Substitutions in a minibinder against a bacterial putative restriction endonuclease domain

A phenylalanine stood out at this site, sharing a target loop with a tyrosine and several arginines. Nearby lay a short helix, a leucine-bearing loop and strands carrying valine and isoleucine. The target was a bacterial putative restriction endonuclease domain-containing protein, possibly just one domain of it. Every structure and every change in binding described here was a computed prediction, unconfirmed by measurement.

Target sequence: MATRVRAKPRPRTRRTPPTPSRRAPRYRFTPDQFEQMGRLGLFGDQRVELIGGEIVPMPPIGPEHSVGKTCSASAWQRRKQPTWHVRIDDPLRLGESEPVPDVAIVPGKPSDYRQQHPTTALLVIEIADTSLEYDRTEKMSLYAAAGIPEYWIVNLVERCLEVYREPVSPASGTAFDARYRALRYYGLEESVSPLFEPTLSVPVRALFEGEE

The starting binder had 63 residues, arranged as an N-terminal loop and two helices: MKNYVPINLEKIKKKLKKEMKKIKKEGGSEESKKIIKELEEILDNVLFEIKEQKEEEEEEERR

Computed backbone of the complex, before any changes:
């Protein structure tokens, strides 16, 4: 059996150059329109999210992604406090977008959101395998533009945790120019504490493999 | 992400027309009819913009 040593995590932040499309669509769907289309069954069995007013398909989920999502959600559910709850594969309503993060930590009780999806989160977590570049660029900028204070990528490719903090938006730019000012990589043998509960410590390995 | 099955807006428009017929037949609310009508207008405009963009790309490829 061949054993491969993983390379070091990528540098803290990496700017992608703006990718000017020849022309972006002039029409954008609002979250209200998108949700109404969903209630009418217009998307059928196709999983979709709303990104910058554009309805985009979501990729199929492989087994490693499912494990990372389950382990990450379980780590937070084990540490649940009355002031927040764990959402899994549930939309957030963020400005002109309605993304579907793998895991989100949201204030309050689930029943507080019977009328509308949450418009913020304390922490958003994406499990990244084939989507890593997208999670580091478009998704990162979308969450930063929405002011989400902390964003994690559980990086299945490099087997590390990427922790993004301090969202910033340029004064003259689009939402996709927003980013996080701080990025730190955590290895499997480290533990991490989230901003919203600094006294909690989560072993990074638990996000990949679960815990006792 | 966008490498998978693209969203078929023409098929969505057909489904929306079916929903409008169903609501009119069943006596749906004026609010529901208004929402569907607004969605139909938006879909028409989006489909028009997509057609315009494709024609521009085809002209550029001929150059």
């Amino acid at each position: 059996m061949a054993t491969r040593v993983r390379a070091k995590p990528r540098p803290r932040t990496r700017r992608t150059p703006p990718t000017p499309s020849r022309r972006a669509p002039r029409y954008r769907f609002t979250p209200d329109q998108f949700e109404q289309m969903g209630r009418l069954g217009l998307f059928g069995d196709q999983r979709v999210e709303l990104i910058g007013g554009e309805i985009v398909p979501m990729p199929p989920i492989g087994p490693e992604h499912s494990v990372g999502k389950t382990c990450s959600a379980s780590a937070w559910q084990r540490r649940k406090q009355p002031t927040w709850h764990v959402r899994i594969d549930d939309p957030l309503r963020l400005g002109e977008s309605e993304p579907v993060p793998d895991v989100a930590i949201v204030p309050g009780k689930p029943s507080d959101y019977r009328q509308q999806h949450p418009t913020t989160a304390l922490l958003v977590i994406e499990i990244a395998d084939t989507s890593l570049e997208y999670d580091r660029t478009e998704k990162m900028s979308l969450y930063a533009a929405a002011g989400i204070p902390e964003y994690w990528i559980v990086n299945l490719v490099e087997r590390c945790l990427e922790v993004y903090r301090e969202p910033v938006s340029p004064a003259s730019g689009t939402a996709f120019d927003a980013r996080y000012r701080a990025l730190r990589y955590y290895g499997l043998e480290e533990s991490v504490s989230p901003l919203f509960e600094p006294t909690l410590s989560v072993p990074v390995r638990a996000l990949f493999e679960g815990e006792e | 992400m966008k490498n998978y099955v693209p969203i078929n807006l023409e098929k969505i428009k057909k489904k929306l027309k079916k929903e409008m017929k169903k609501i009119k037949k069943e006596g749906g609310s004026e609010e529901s009819k208004k929402i569907i009508k607004e969605l139909e207008e938006i879909l028409d405009n989006v489909l028009f913009e997509i057609k315009e963009q494709k024609e521009e790309e085809e002209e550029e490829e001929r150059r």

Each round was built on, and compared with, the best design up to that point, called the parent. Substitutions always refer to the binder.

1. Here I35E was examined, and predicted binding was greatly enhanced. In helix 2, I35 had packed against target Q36, which the glutamate only grazed. The pose shifted: binder P6 gained a backbone hydrogen bond to target Q46, binder K15 bonded to the backbone of target G41, and binder I42 reached Q36. Binder I7 and L39 gave up some packing. The benefit probably came from this reseating, since the glutamate itself added little contact. I35E was carried forward.

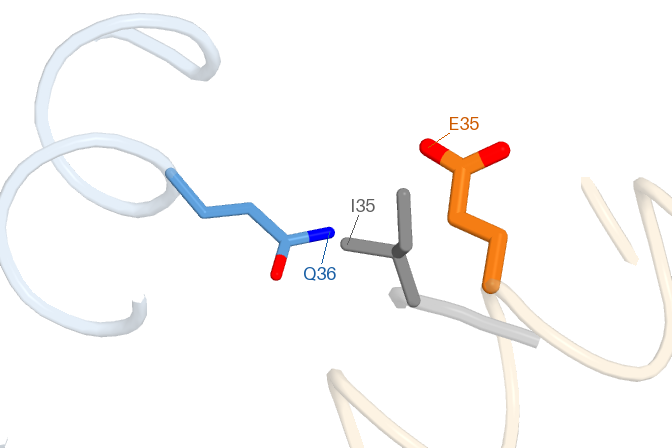
I35E beside target Q36, with the old side chain in gray, the new one in orange and target residues in blue. Dashes in these pictures mark polar contacts in a single prediction; the text counts only contacts that most of the models share.

2. The F48T/E52S variant's predicted affinity was lower than the parent's. Binder F48, in helix 2, had packed on target Y27, a contact the small threonine did not maintain. Position 52 had no stable partner before or after. As the pose moved, binder K15 lost its bond to target G41, and binder I42 left target Q36 and M37. New contacts elsewhere apparently did not compensate, and the parent stayed.

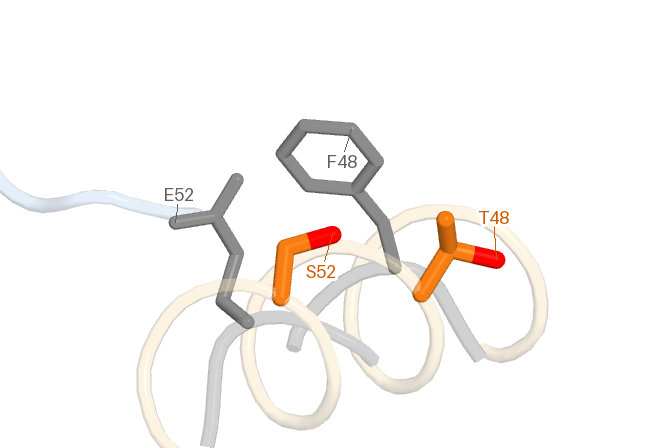
F48T/E52S, with the old binder overlaid on the new pose and no target residue near enough to draw.

3. Modelling E41N/F48L suggested poorer binding. Binder E41 had brushed target Q33 and F48 had rested on target Y27, but neither replacement in helix 2 held a contact. Leucine, although hydrophobic, did not reproduce the ring's packing. The shifted pose also lacked the hydrogen bonds that binder P6 and K15 had gained in round 1. Neither substitution could be blamed alone, and both were dropped.

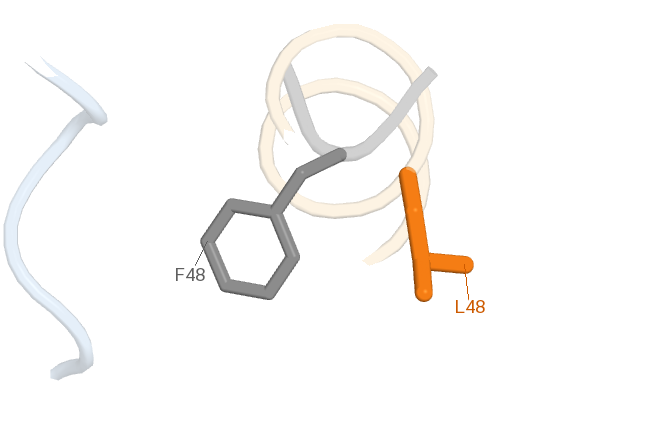
F48L, with the old binder superimposed on the new pose and no target residue within drawing range.

4. Computed binding strength for L39P/E52W was far lower than for the parent. Binder L39 had packed on Q36 and L40 of the target helix. Proline lost that packing, and because it lacks a backbone amide hydrogen, it may also have disturbed helix 2. W52 found no lasting contact despite its bulk. The pose shifted, and the pair was discarded.

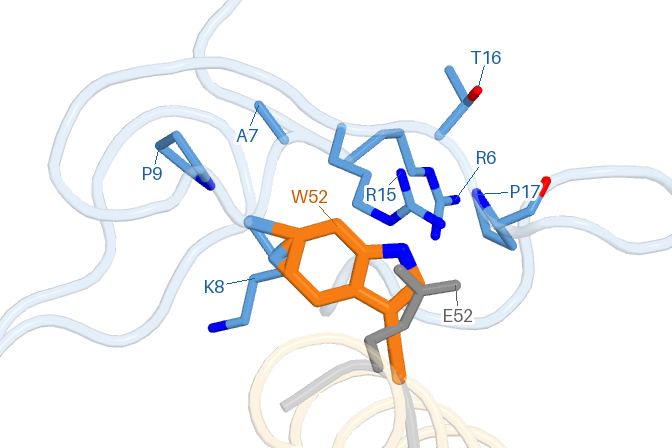
E52W near the target's N-terminal residues R6, A7, K8, P9, R15, T16 and P17.

5. For I7K/E59R, the predicted binding outlook was strongly negative. I7, in the binder's loop, had packed on target P57, whereas lysine made no consistent contact. The loop also lost Y4's packing on target P59 and the backbone hydrogen bonds from V5 and P6 to target Q46. Binder position 59 had no stable partner in either form, so the likelier cause was a charge placed against nonpolar strand residues. The parent was retained.

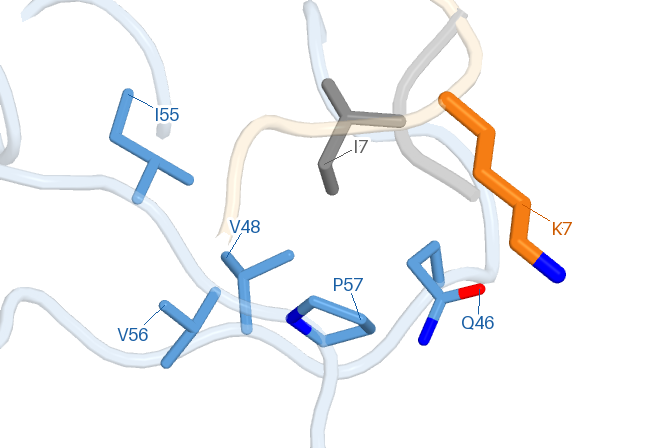
I7K with target Q46, V48, I55, V56 and P57.

6. N45D/E55M came next, and predicted binding worsened. In helix 2, N45 had packed on target Y27 and F29 while hydrogen bonding to target Q33 and the R28 backbone. Aspartate kept the packing and the Q33 bond, but traded the R28 bond for one to Y27. Binder M55 merely skimmed target P20 in the shifted pose. A charge beside aromatic rings may have been costly to strip of water, though this was not isolated. The pair was set aside.

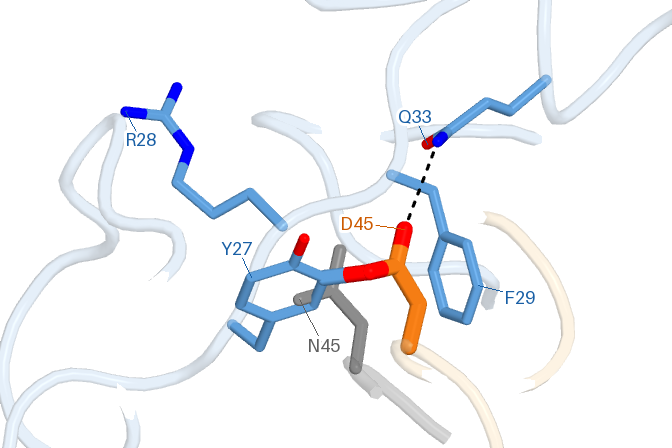
N45D among target Y27, R28, F29 and Q33.

7. When L39F was examined, modelled binding was sharply diminished. The leucine had lain against target Q36 and L40. Phenylalanine touched target Q33, Q36, M37 and L42, but with the binder in a different pose. The larger ring probably did not fit the original arrangement, a reminder that touching more residues need not mean fitting better. Leucine stayed.

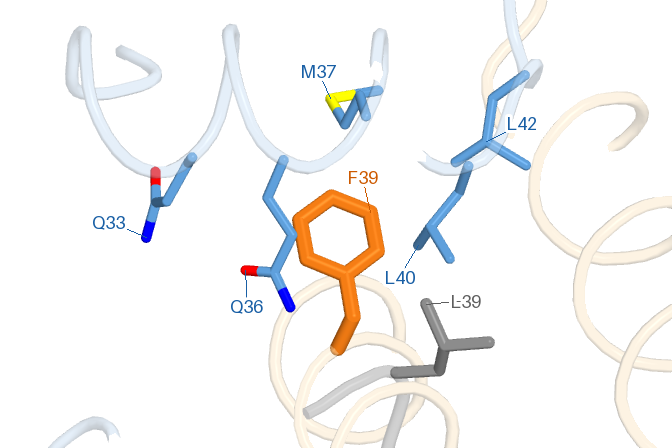
L39F with target Q33, Q36, M37, L40 and L42, the old binder laid over the new pose.

8. Compared with the parent, K15R/N45L had a higher predicted affinity. In helix 1, arginine kept the lysine's packing on target L42, while the backbone hydrogen bond moved from target G41 to L42. Binder L45 gave up the asparagine's hydrogen bonds and packed on target Y27, R28 and F29 in a shifted pose. Together with round 6, this hinted that the aromatic patch preferred a nonpolar partner, although the credit could not be divided. Both substitutions entered the parent.

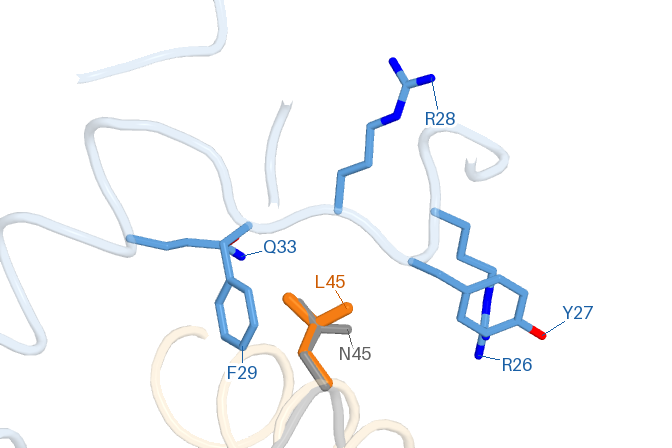
N45L with target R26, Y27, R28, F29 and Q33, the old binder overlaid on the new pose.

9. Modelling M1W/E19P suggested much poorer binding. The binder's terminal methionine had only grazed the target's R15, while tryptophan packed on target S131 and Y134. Proline at 19 still touched target L40, as glutamate had, but may have strained helix 1. The pose moved, costing binder P6 its bond to target Q46 and binder L39 its packing on L40. The variant was not kept.

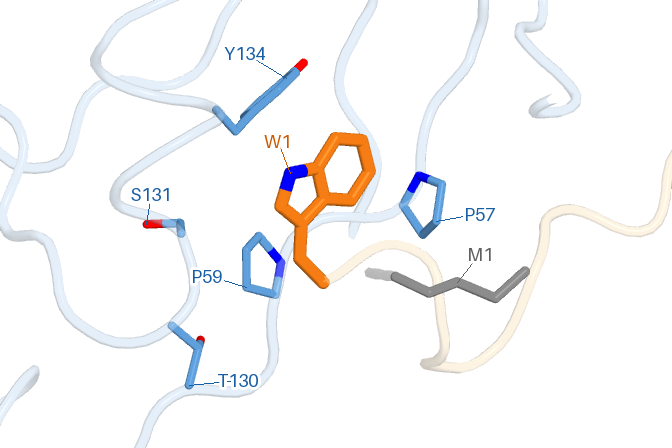
M1W with target P57, P59, T130, S131 and Y134, the old binder superimposed on the new pose.

10. Predicted binding strength for N3S/F48Q was about level with the parent's. Binder position 3, in the loop, only brushed target P60 either way. Glutamine at 48 replaced firm packing on target Y27 with glancing contacts to R26 and Y27, while binder E52 gained a salt bridge to R26 in the shifted pose. That bridge may have offset the loss, so the ring did not appear indispensable. The parent remained unchanged.

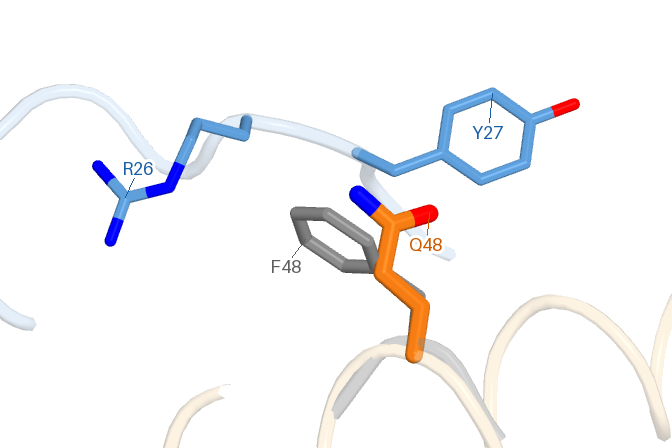
F48Q beside target R26 and Y27, with the old binder laid over the new pose.

11. For E19M, the computed binding outlook was strongly negative. Methionine in helix 1 kept the glutamate's packing on target L40 and added target L42, but the pose shifted and binder L39 lost target Q36. These contacts did not readily explain so large a drop. Glutamate was retained.

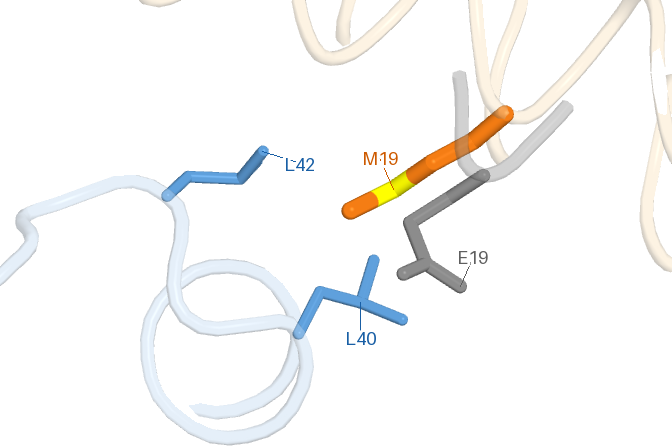
E19M next to target L40 and L42.

12. Next came M1Q/R15F, for which predicted binding worsened greatly. Binder M1 had been marginal, whereas binder R15 had packed on target L42 and hydrogen bonded to its backbone. Phenylalanine's side chain cannot donate such a bond, which made it the likelier cause. However, the variant could not be placed reliably on the target, so its contacts were unknown. It was discarded.

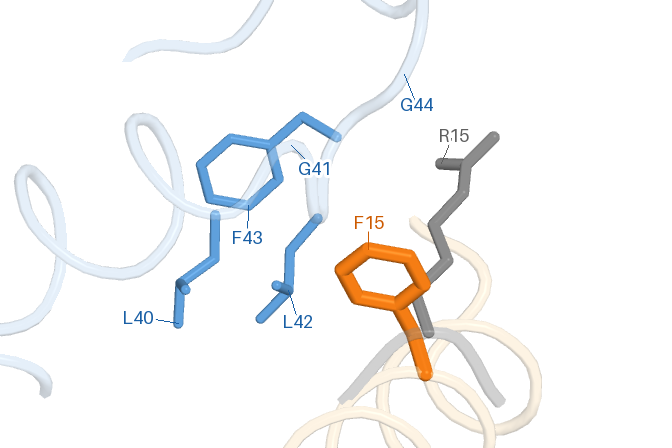
R15F with target L40, G41, L42, F43 and G44.

13. Here E19G/E60F was examined, and expected binding was diminished. Glycine removed binder E19's packing on target L40 and may have loosened helix 1. Binder position 60, late in helix 2, had no stable contact in either form. In the shifted pose, binder L45 also left target R28. The parent stood.

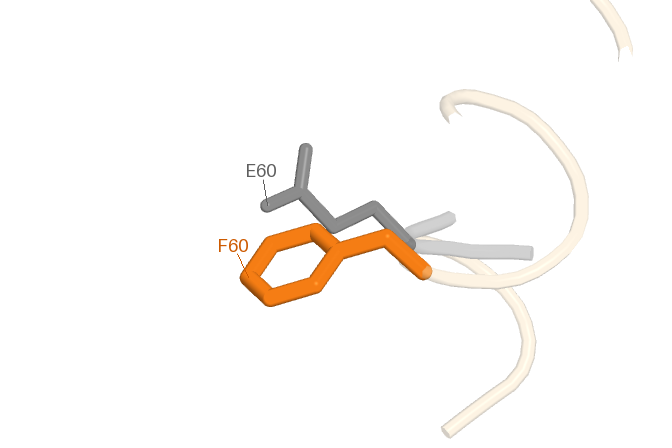
E60F, with the old binder overlaid on the new pose and no target residue close enough to show.

14. The Y4L/L9F variant's predicted affinity was higher than the parent's. In the binder's loop, Y4 had packed on target P17, P57, M58 and P59, and leucine kept only P57 and P59. At the start of helix 1, F9 reached target I55, where L9 had held no contact. The pose shifted, bringing binder I7 onto target V56, F48 onto target R23 and E49 onto target F29, though binder P6 lost its hydrogen bond. Better nonpolar coverage of the strand was a plausible reason, but neither substitution was tested alone. Both were carried forward.

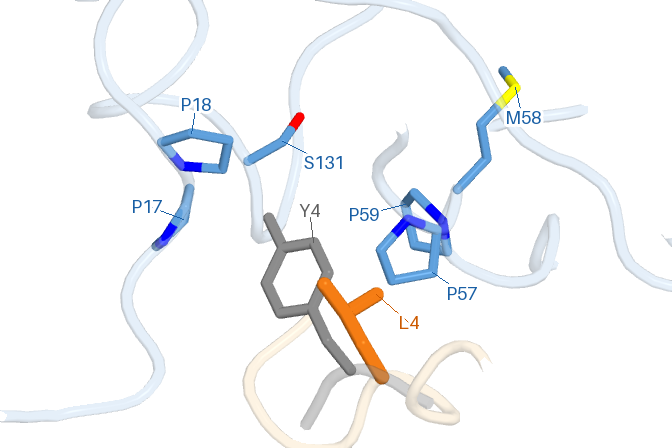
Y4L with target P17, P18, P57, M58, P59 and S131.

15. Modelling I12K suggested poorer binding. Lysine in helix 1 kept the isoleucine's packing on target L42 and F43 and added a hydrogen bond to the L42 backbone. Binder R15 switched its own bond from L42 to target L40, and binder L39 lost target Q36 and L40. The new bond apparently did not repay the lost packing and the placing of a charge against hydrophobic residues. Isoleucine stayed.

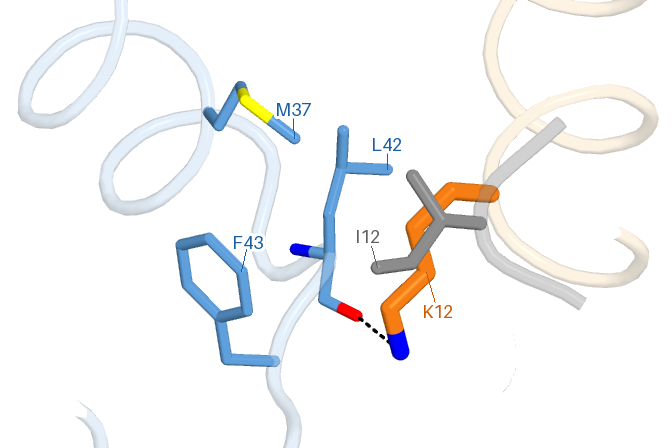
I12K with target M37, L42 and F43.

The best design overall was that of round 14, carrying Y4L/L9F/K15R/I35E/N45L. Its interface was modelled with confidence, and its predicted binding was far better than that of the starting design.

Final sequence: MKNLVPINFEKIKKRLKKEMKKIKKEGGSEESKKEIKELEEILDLVLFEIKEQKEEEEEEERR

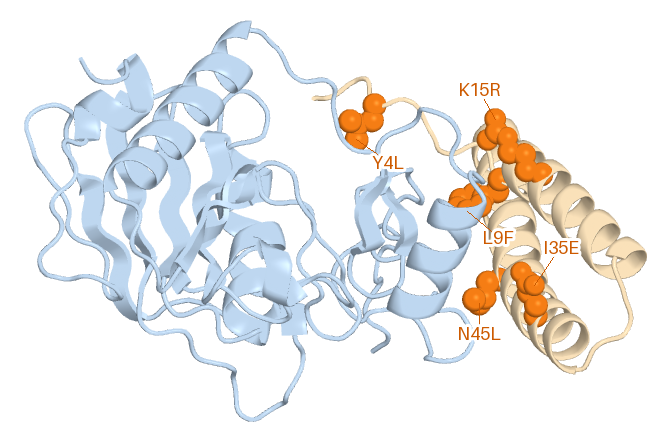
The whole final complex, with the target in pale blue, the binder in pale orange and side chains that differ from the start as orange spheres.

The predictions favored largely nonpolar packing across three parts of this target. Along the strand region, binder L4, I7 and F9 covered target V48 and the stretch from I55 to P59, with the backbone of binder V5 bonded to target Q46. Around the target's helix and following loop, they favored hydrophobic I12 against target L42 and F43, a long hydrogen-bond donor such as arginine at binder position 15, and moderately sized L39 and I42 against the helix. Glutamate was preferred at binder positions 19 and 35, for reasons the contacts only partly revealed. At the aromatic loop, binder L45, V46 and the more replaceable F48 covered target Y27 and F29, while binder E49 paired with target R23.

The predictions argued against lysine at binder position 12, phenylalanine at 39 and methionine at 19, each tested alone. Paired substitutions also cautioned against charge at 7 or 45, an aromatic ring at 15, and proline or glycine within the helices. Added contacts were no guarantee of better predicted binding when the rest of the interface moved to accommodate them.